# Tuning a minibinder against an RNA phosphodiesterase

A phenylalanine on a beta strand marks this site on the RNA 2',3'-cyclic phosphodiesterase from Bacillaceae, offering an aromatic ring on a surface that also carries histidines, arginines and lysines.

Target sequence: MLKPHYFFALSLPEETKRYLNGCVEPMRLEGSFKKWVHPEDYHLTLAFLGSADELVQVMDKVGRLTQPSFPLTLSGFGTFGKSDSPRILWMGVEPSDMLHRLRDLVFGACEEAGFQLDQRPFSPHITVGRKWNGETQFTQQWLNEFQPPERHTFTATEVVLYQTHPDRLPKYEAIHTIPLQAN

Starting minibinder, 90 residues: MDEEIQELLDFYLDLVYEAGFGELYNDEDEGATTPAARRRRAAARRVARNLRTRAGRIISIILKLRAVLDNPNASDEEKRQVIQEARNLF

This is the structural model for those sequences.
Amino acid sequence: MLKPHYFFALSLPEETKRYLNGCVEPMRLEGSFKKWVHPEDYHLTLAFLGSADELVQVMDKVGRLTQPSFPLTLSGFGTFGKSDSPRILWMGVEPSDMLHRLRDLVFGACEEAGFQLDQRPFSPHITVGRKWNGETQFTQQWLNEFQPPERHTFTATEVVLYQTHPDRLPKYEAIHTIPLQAN
Amino acid sequence: MDEEIQELLDFYLDLVYEAGFGELYNDEDEGATTPAARRRRAAARRVARNLRTRAGRIISIILKLRAVLDNPNASDEEKRQVIQEARNLF
């Protein structure tokens, strides 16, 4: 019934996945959100393709891009959705011109390969949980108690094409990996 | 049928938020049955359809599934139609 979906994303280093999972764990233990992203599935989406019959051209075009590896710093938790009952809990990143450039290059390559992508502004984030589940309404004050006290910086080193497997955990299979240039 | 509609809705919601397009979906009216909420959902569906992107098509089906699920007067024909539409989206 449901076709597999594909997206390009920055993968996160294992150390960063462990750090982020540690930051999320107190909220997960309280059951504050109904669904949690598996730590192996943490990622920062660059371009969503949806279902596709052919991926060879887009993998080739994205594979030809050259950009150096670059640092990214996690900025803190935020939410999307209703202000008192958010749908998405995410970890943000500090502003990065290199990240926006990479996204523009990947997005443009996908369009050149024939994908019709959404033209909305890029809003970088790493989803960690879904659908507020607290006994009381969500507040920003509640979330602020869980903000990480330390800055965590990692090096973005690869763009990955993921395939979604809805009935598996972890859900995402890396089907193509494109390294960024070493510095 | 309501269970199947809910399952399809959850699938597409997870997909759009995983793909980073969650801001295109406004769920402020989730569960609301007032005429004003119905008008806002209808307007949002029209905007999503006009995007003509895969994300826009996914948002449009989410809004349609939600509208049918939240309508206590939705007919069985309406429910069957939205289920079929959601299963054949791509």
């Amino acid at each position: 019934m449901l076709k597999p979906h594909y997206f390009f994303a920055l993968s996160l280093p294992e150390e960063t996945k462990r750090y982020l999972n540690g930051c999320v764990e107190p909220m997960r233990l309280e059951g504050s959100f109904k669904k949690w992203v598996h730590p192996e599935d943490y990622h920062l989406t660059l371009a969503f393709l949806g279902s596709a019959d052919e991926l060879v051209q887009v993998m080739d075009k994205v594979g030809r891009l050259t950009q150096p590896s670059f640092p990214l710093t996690l900025s803190g938790f935020g939410t999307f959705g209703k202000s008192d009952s958010p749908r998405i809990l995410w970890m943000g990143v500090e502003p990065s011109d290199m990240l926006h450039r990479l996204r523009d290059l990947v997005f443009g390559a996908c369009e050149e390969a024939g994908f019709q992508l959404d033209q909305r502004p890029f809003s970088p984030h790493i989803t960690v949980g879904r659908k507020w589940n607290g006994e009381t309404q969500f507040t920003q004050q509640w979330l602020n108690e869980f903000q990480p006290p330390e800055r965590h910086t990692f090096t973005a080193t690869e763009v990955v094409l993921y395939q979604t497997h809805p009935d598996r955990l972890p859900k995402y299979e890396a089907i193509h990996t494109i390294p960024l240039q070493a510095n | 049928m309501d269970e199947e509609i809910q399952e399809l809705l959850d699938f597409y919601l997870d997909l759009v938020y995983e793909a980073g397009f969650g801001e295109l979906y406004n769920d402020e009216d989730e569960g609301a049955t007032t005429p004003a909420a119905r008008r806002r959902r209808a307007a949002a569906r029209r905007v999503a359809r006009n995007l003509r992107t895969r994300a826009g098509r996914i948002i449009s089906i989410i809004l349609k599934l939600r509208a049918v699920l939240d309508n206590p007067n939705a007919s069985d024909e309406e429910k069957r139609q939205v289920i079929q539409e959601a299963r054949n989206l791509f």

In the starting model, the binder's Leu15, Ala19, Phe21 and Ile58 gathered around that ring, the target's Phe48, while acidic binder residues paired with nearby positive charges. Each round tested one mutation on the parent sequence, meaning the best design so far. All structures and outcomes here were computed rather than measured, so real binding may differ.

Round 1. Phe21Arg ranked lower than the starting design and was dropped. Phe21, in the loop after the binder's first helix, had rested against the target's Phe48 and Asp118. The variant could not be placed reliably, so its contacts were unknown, but a charged side chain was probably a poor substitute for a ring beside Phe48.

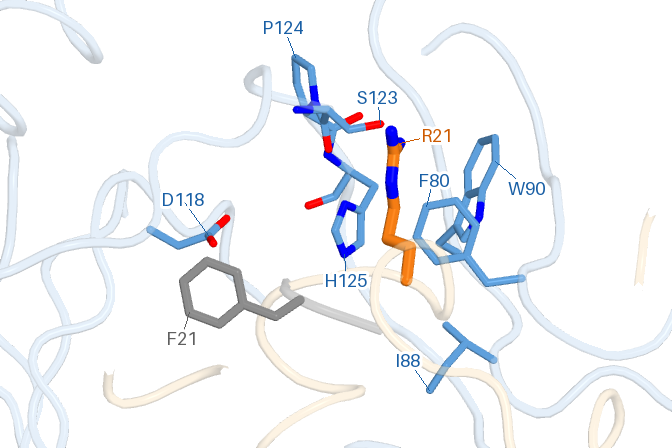
Phe21Arg, laid onto the earlier design's pose, with the old side chain gray, the new one orange and target residues, including Phe80, Asp118 and His125, blue. Dashes in these pictures mark polar contacts in a single prediction; the description keeps to bonds found in a majority of the models.

Round 2. Phe11Tyr was predicted to improve binding greatly and became the parent sequence. In the first helix, Phe11 had touched the target's Leu2, His5 and Pro166. Tyrosine stayed against Leu2 and His5 and added a hydrogen bond to His5, which the binder's Tyr12 now also reached. The gain plausibly came from giving the histidine a polar partner while keeping an aromatic ring.

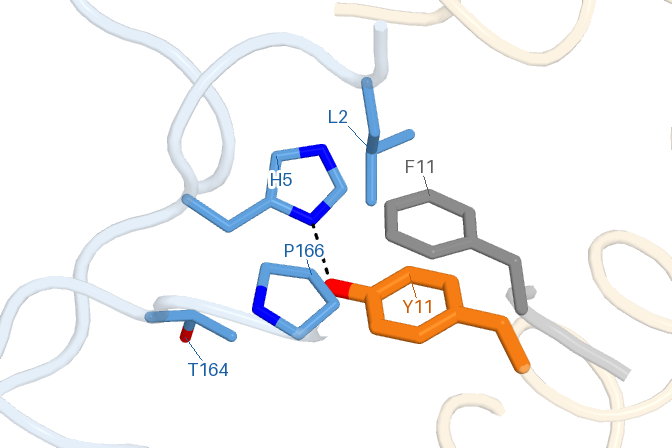
Phe11Tyr with the target's Leu2, His5, Thr164 and Pro166.

Round 3. Ala55Lys was predicted to be harmful and was not kept. This third-helix position retained its backbone hydrogen bond to the target's Asp118, and lysine leaned on that aspartate without forming a salt bridge. Meanwhile, the binder's Tyr12, Tyr17 and Ala19 lost contact with the target's His5, Ile88 and Phe48, respectively, suggesting that the longer side chain disturbed the wider fit.

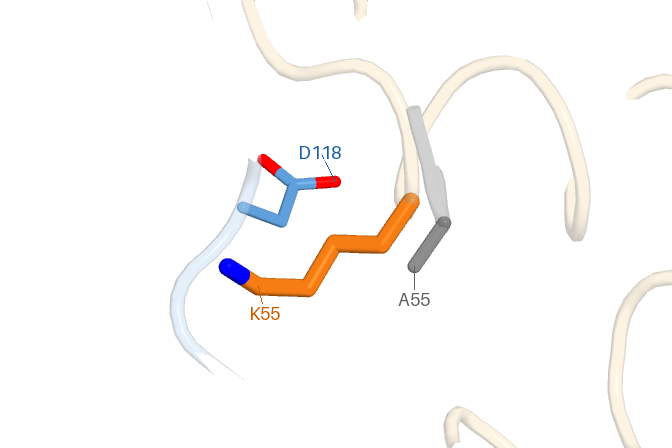
Ala55Lys beside the target's Asp118.

Round 4. Arg54Gln ranked about level with the parent sequence, which stayed in place. From the third helix, arginine had lain against the target's Phe48 and Leu117 and hydrogen-bonded to the Leu49 backbone, while its own backbone bonded to Asp118. Glutamine preserved all but the Leu117 contact, so the positive charge appeared dispensable.

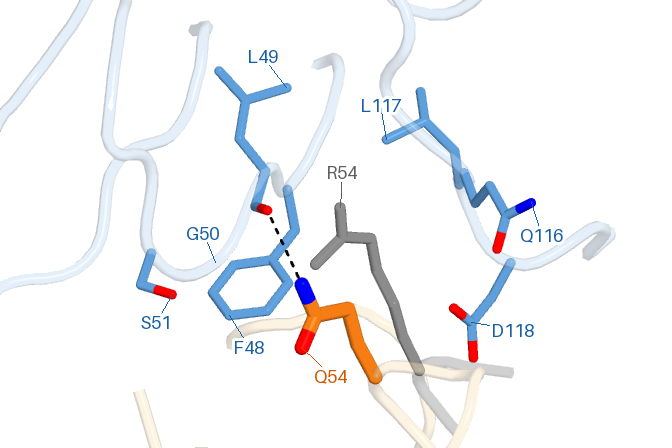
Arg54Gln with the target's Phe48, Leu49, Leu117 and Asp118.

Round 5. Glu28Asp was predicted to be harmless but offered no advantage, and glutamate was retained. This binder loop residue had formed a salt bridge with the target's Lys82. Aspartate still touched Lys82 but hydrogen-bonded to the Ser83 backbone instead, apparently an even trade.

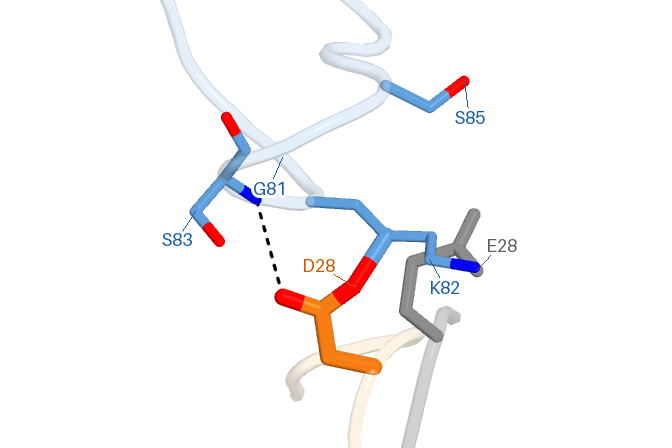
Glu28Asp near the target's Gly81, Lys82, Ser83 and Ser85.

Round 6. Asp14Ser ranked higher and was carried forward. The first-helix aspartate had made salt bridges with the target's Arg87 and Arg130, whereas serine simply touched that Arg87. Elsewhere, the binder's Asp10 gained a salt bridge to the target's Lys131, and its Glu18 settled against the target's Thr127. Removing a charge between Asp10 and Glu18 may have let those acids find better positions, outweighing the lost pairings.

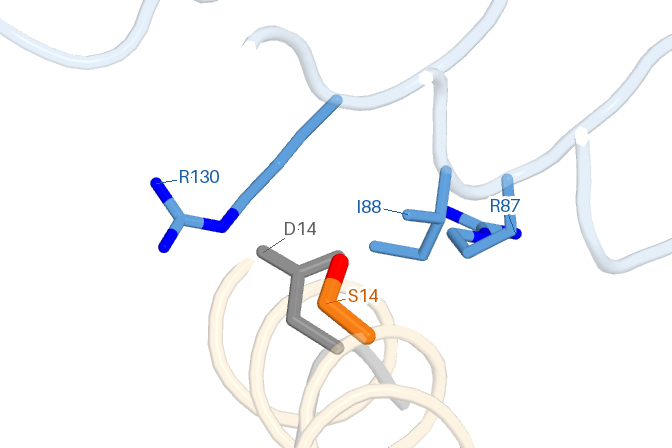
Asp14Ser with the target's Arg87, Ile88 and Arg130.

Round 7. Ala19Tyr was predicted to impair binding severely and was discarded. Alanine, late in the first helix, had sat against the target's Phe48. Tyrosine kept that contact and added a backbone hydrogen bond to the target's Arg120, but the binder's Leu15 came away from Phe48, and its Arg54 from the target's Gln116 and Leu117. The large ring probably crowded its neighbours.

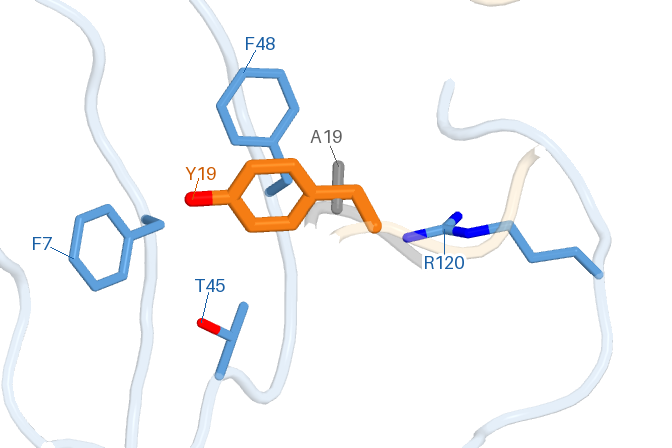
Ala19Tyr among the target's Phe7, Thr45, Phe48 and Arg120.

Round 8. Asp27Glu was predicted to be helpful and joined Tyr11 and Ser14 in the parent sequence. At this loop position, either acid touched the target's Lys82 and formed a salt bridge with the target's Arg87, but glutamate also lay against the arginine. Its extra methylene group likely allowed a closer fit. The binder's Tyr12 also regained contact with the target's His5.

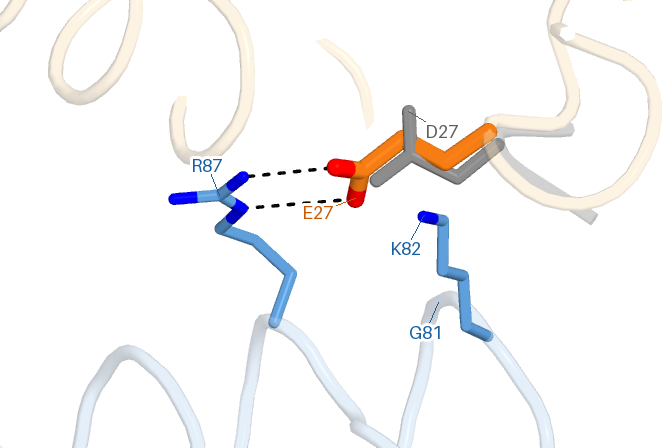
Asp27Glu with the target's Gly81, Lys82 and Arg87.

Round 9. With Glu28Met, the design ranked far lower, so the parent sequence stood. By now, Glu28 was hydrogen-bonding to the backbone and side chain of the target's Ser83. Methionine found no lasting partner. Since aspartate had been tolerated, this loop position seemed to need a good hydrogen-bond acceptor, perhaps an acid, more than a particular length.

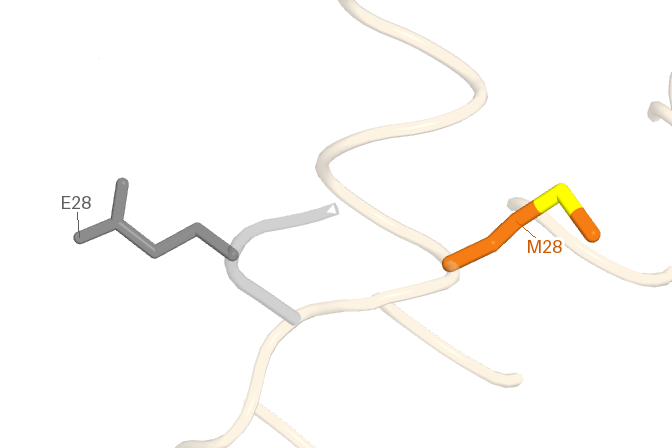
Glu28Met, with the old binder laid onto the new pose and no target residue close enough to draw.

Round 10. Arg54Val left predicted binding essentially unchanged and was not adopted. Valine remained against the target's Phe48 but gave up the hydrogen bonds to Leu49, Gln116 and Asp118. Together with the glutamine result, this suggested that those bonds added little overall and that touching Phe48 was enough here.

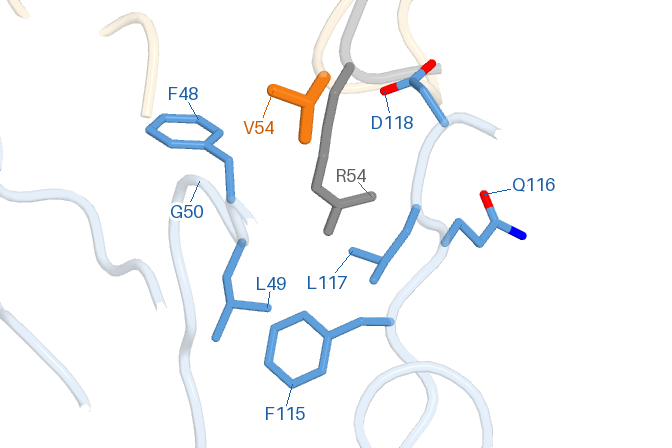
Arg54Val with the target's Phe48, Leu49, Gln116, Leu117 and Asp118.

Round 11. Ala19Glu was predicted to be very harmful and was set aside. Glutamate still met the target's Phe48, but the binder's Tyr11 and Tyr12 lost their hold on the target's His5. A charge beside a nonpolar ring can be costly, although size was the simpler explanation, as it also fitted the tyrosine result.

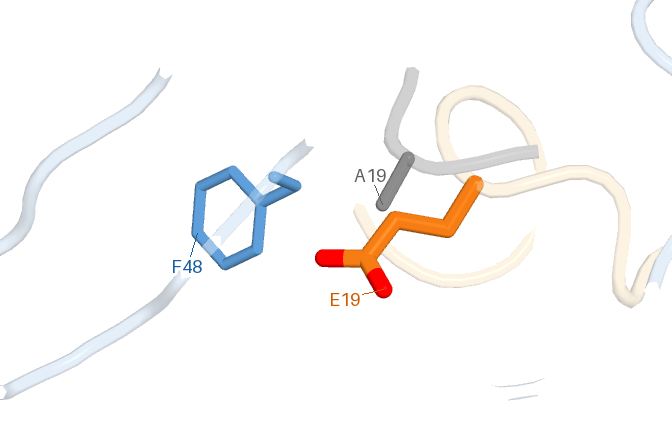
Ala19Glu beside the target's Phe48.

Round 12. Glu23Lys made no real difference to the ranking, and the parent sequence was kept. The loop glutamate had only grazed the target's Arg120 and Pro121, and lysine made no persistent contact. The position was probably too peripheral for a charge reversal to matter.

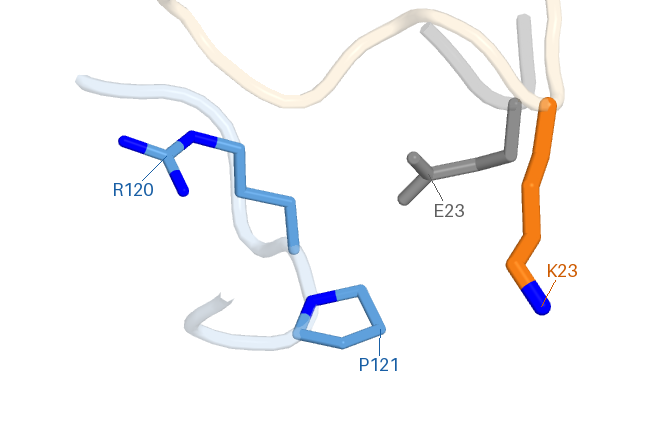
Glu23Lys near the target's Arg120 and Pro121.

Round 13. Tyr17Val ranked far lower and went no further. From the first helix, tyrosine had spread across the target's Phe80, Gly81, Arg87 and Ile88, while valine reached only Phe80. The binder's Tyr11 and Tyr12 also parted from the target's His5. Valine was evidently too short to cover this patch, and its branching may have strained the helix.

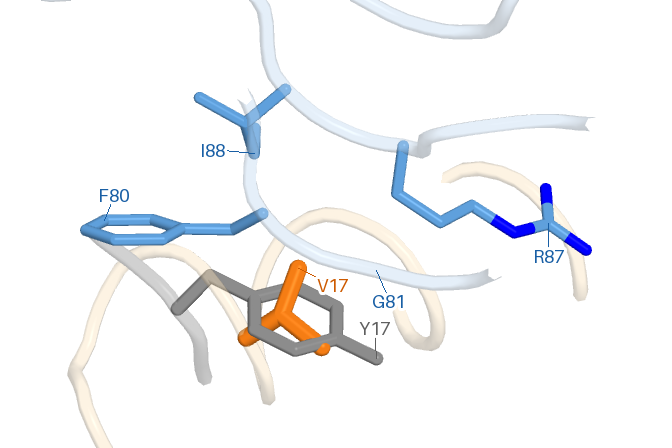
Tyr17Val with the target's Phe80, Gly81, Arg87 and Ile88.

Round 14. Leu15Ile was predicted to impair binding sharply, so leucine stayed. Either isomer touched the target's Phe48, but with isoleucine the binder's Tyr12, Tyr17 and Ala19 lost the target's His5, Ile88 and Phe48, respectively. Isoleucine branches closer to the backbone, which may have changed how the first helix sat.

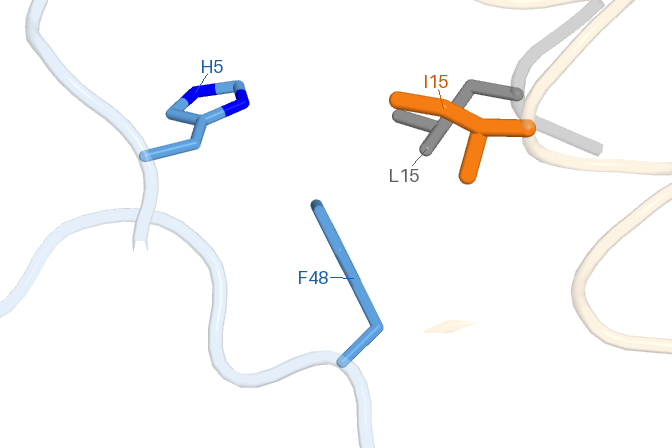
Leu15Ile with the target's His5 and Phe48.

Round 15. Ile58Asn ranked far lower than the parent sequence and was rejected. This third-helix isoleucine had only brushed the target's Phe48, and the variant yielded no dependable binding arrangement. So slight a contact did not explain the result. Possibly the isoleucine supported the binder's own hydrophobic packing.

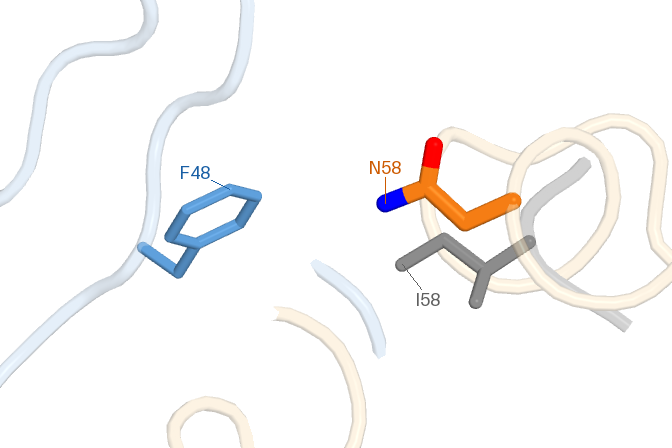
Ile58Asn near the target's Phe48.

The best design was the one from round 8, which combined Phe11Tyr, Asp14Ser and Asp27Glu. It ranked far higher than the start, and its interface was predicted with confidence.

Final sequence: MDEEIQELLDYYLSLVYEAGFGELYNEEDEGATTPAARRRRAAARRVARNLRTRAGRIISIILKLRAVLDNPNASDEEKRQVIQEARNLF

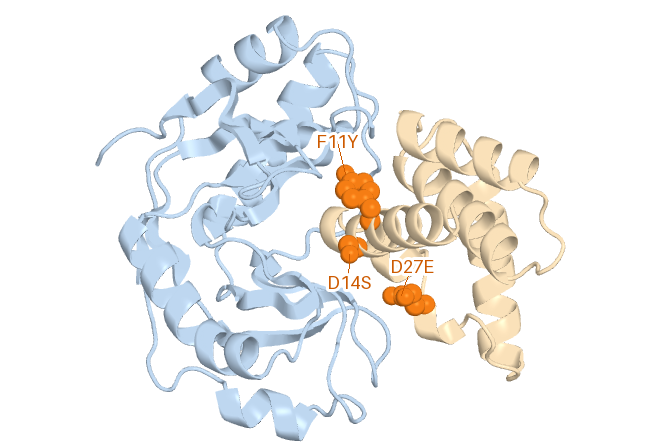
The final complex, with the target pale blue, the binder pale orange and the side chains of Tyr11, Ser14 and Glu27 as orange spheres.

The predictions favored a closely fitted nonpolar surface around the target's Phe48: leucine at binder position 15 and a small alanine at 19, with Phe21 and Ile58 retained nearby. They also favored tyrosine at 11, to hydrogen-bond with the target's His5, and at 17, to cover its Phe80 and Ile88 patch. Among the binder's polar positions, they preferred serine to aspartate at 14, glutamate to aspartate at 27, and either acid to methionine at 28. Positions 23 and 54 tolerated the substitutions tried. The changes to avoid, by these predictions, were extra bulk at 19, branching near the backbone at 15 or 17, lysine at 55, and charged or polar replacements at 21 or 58.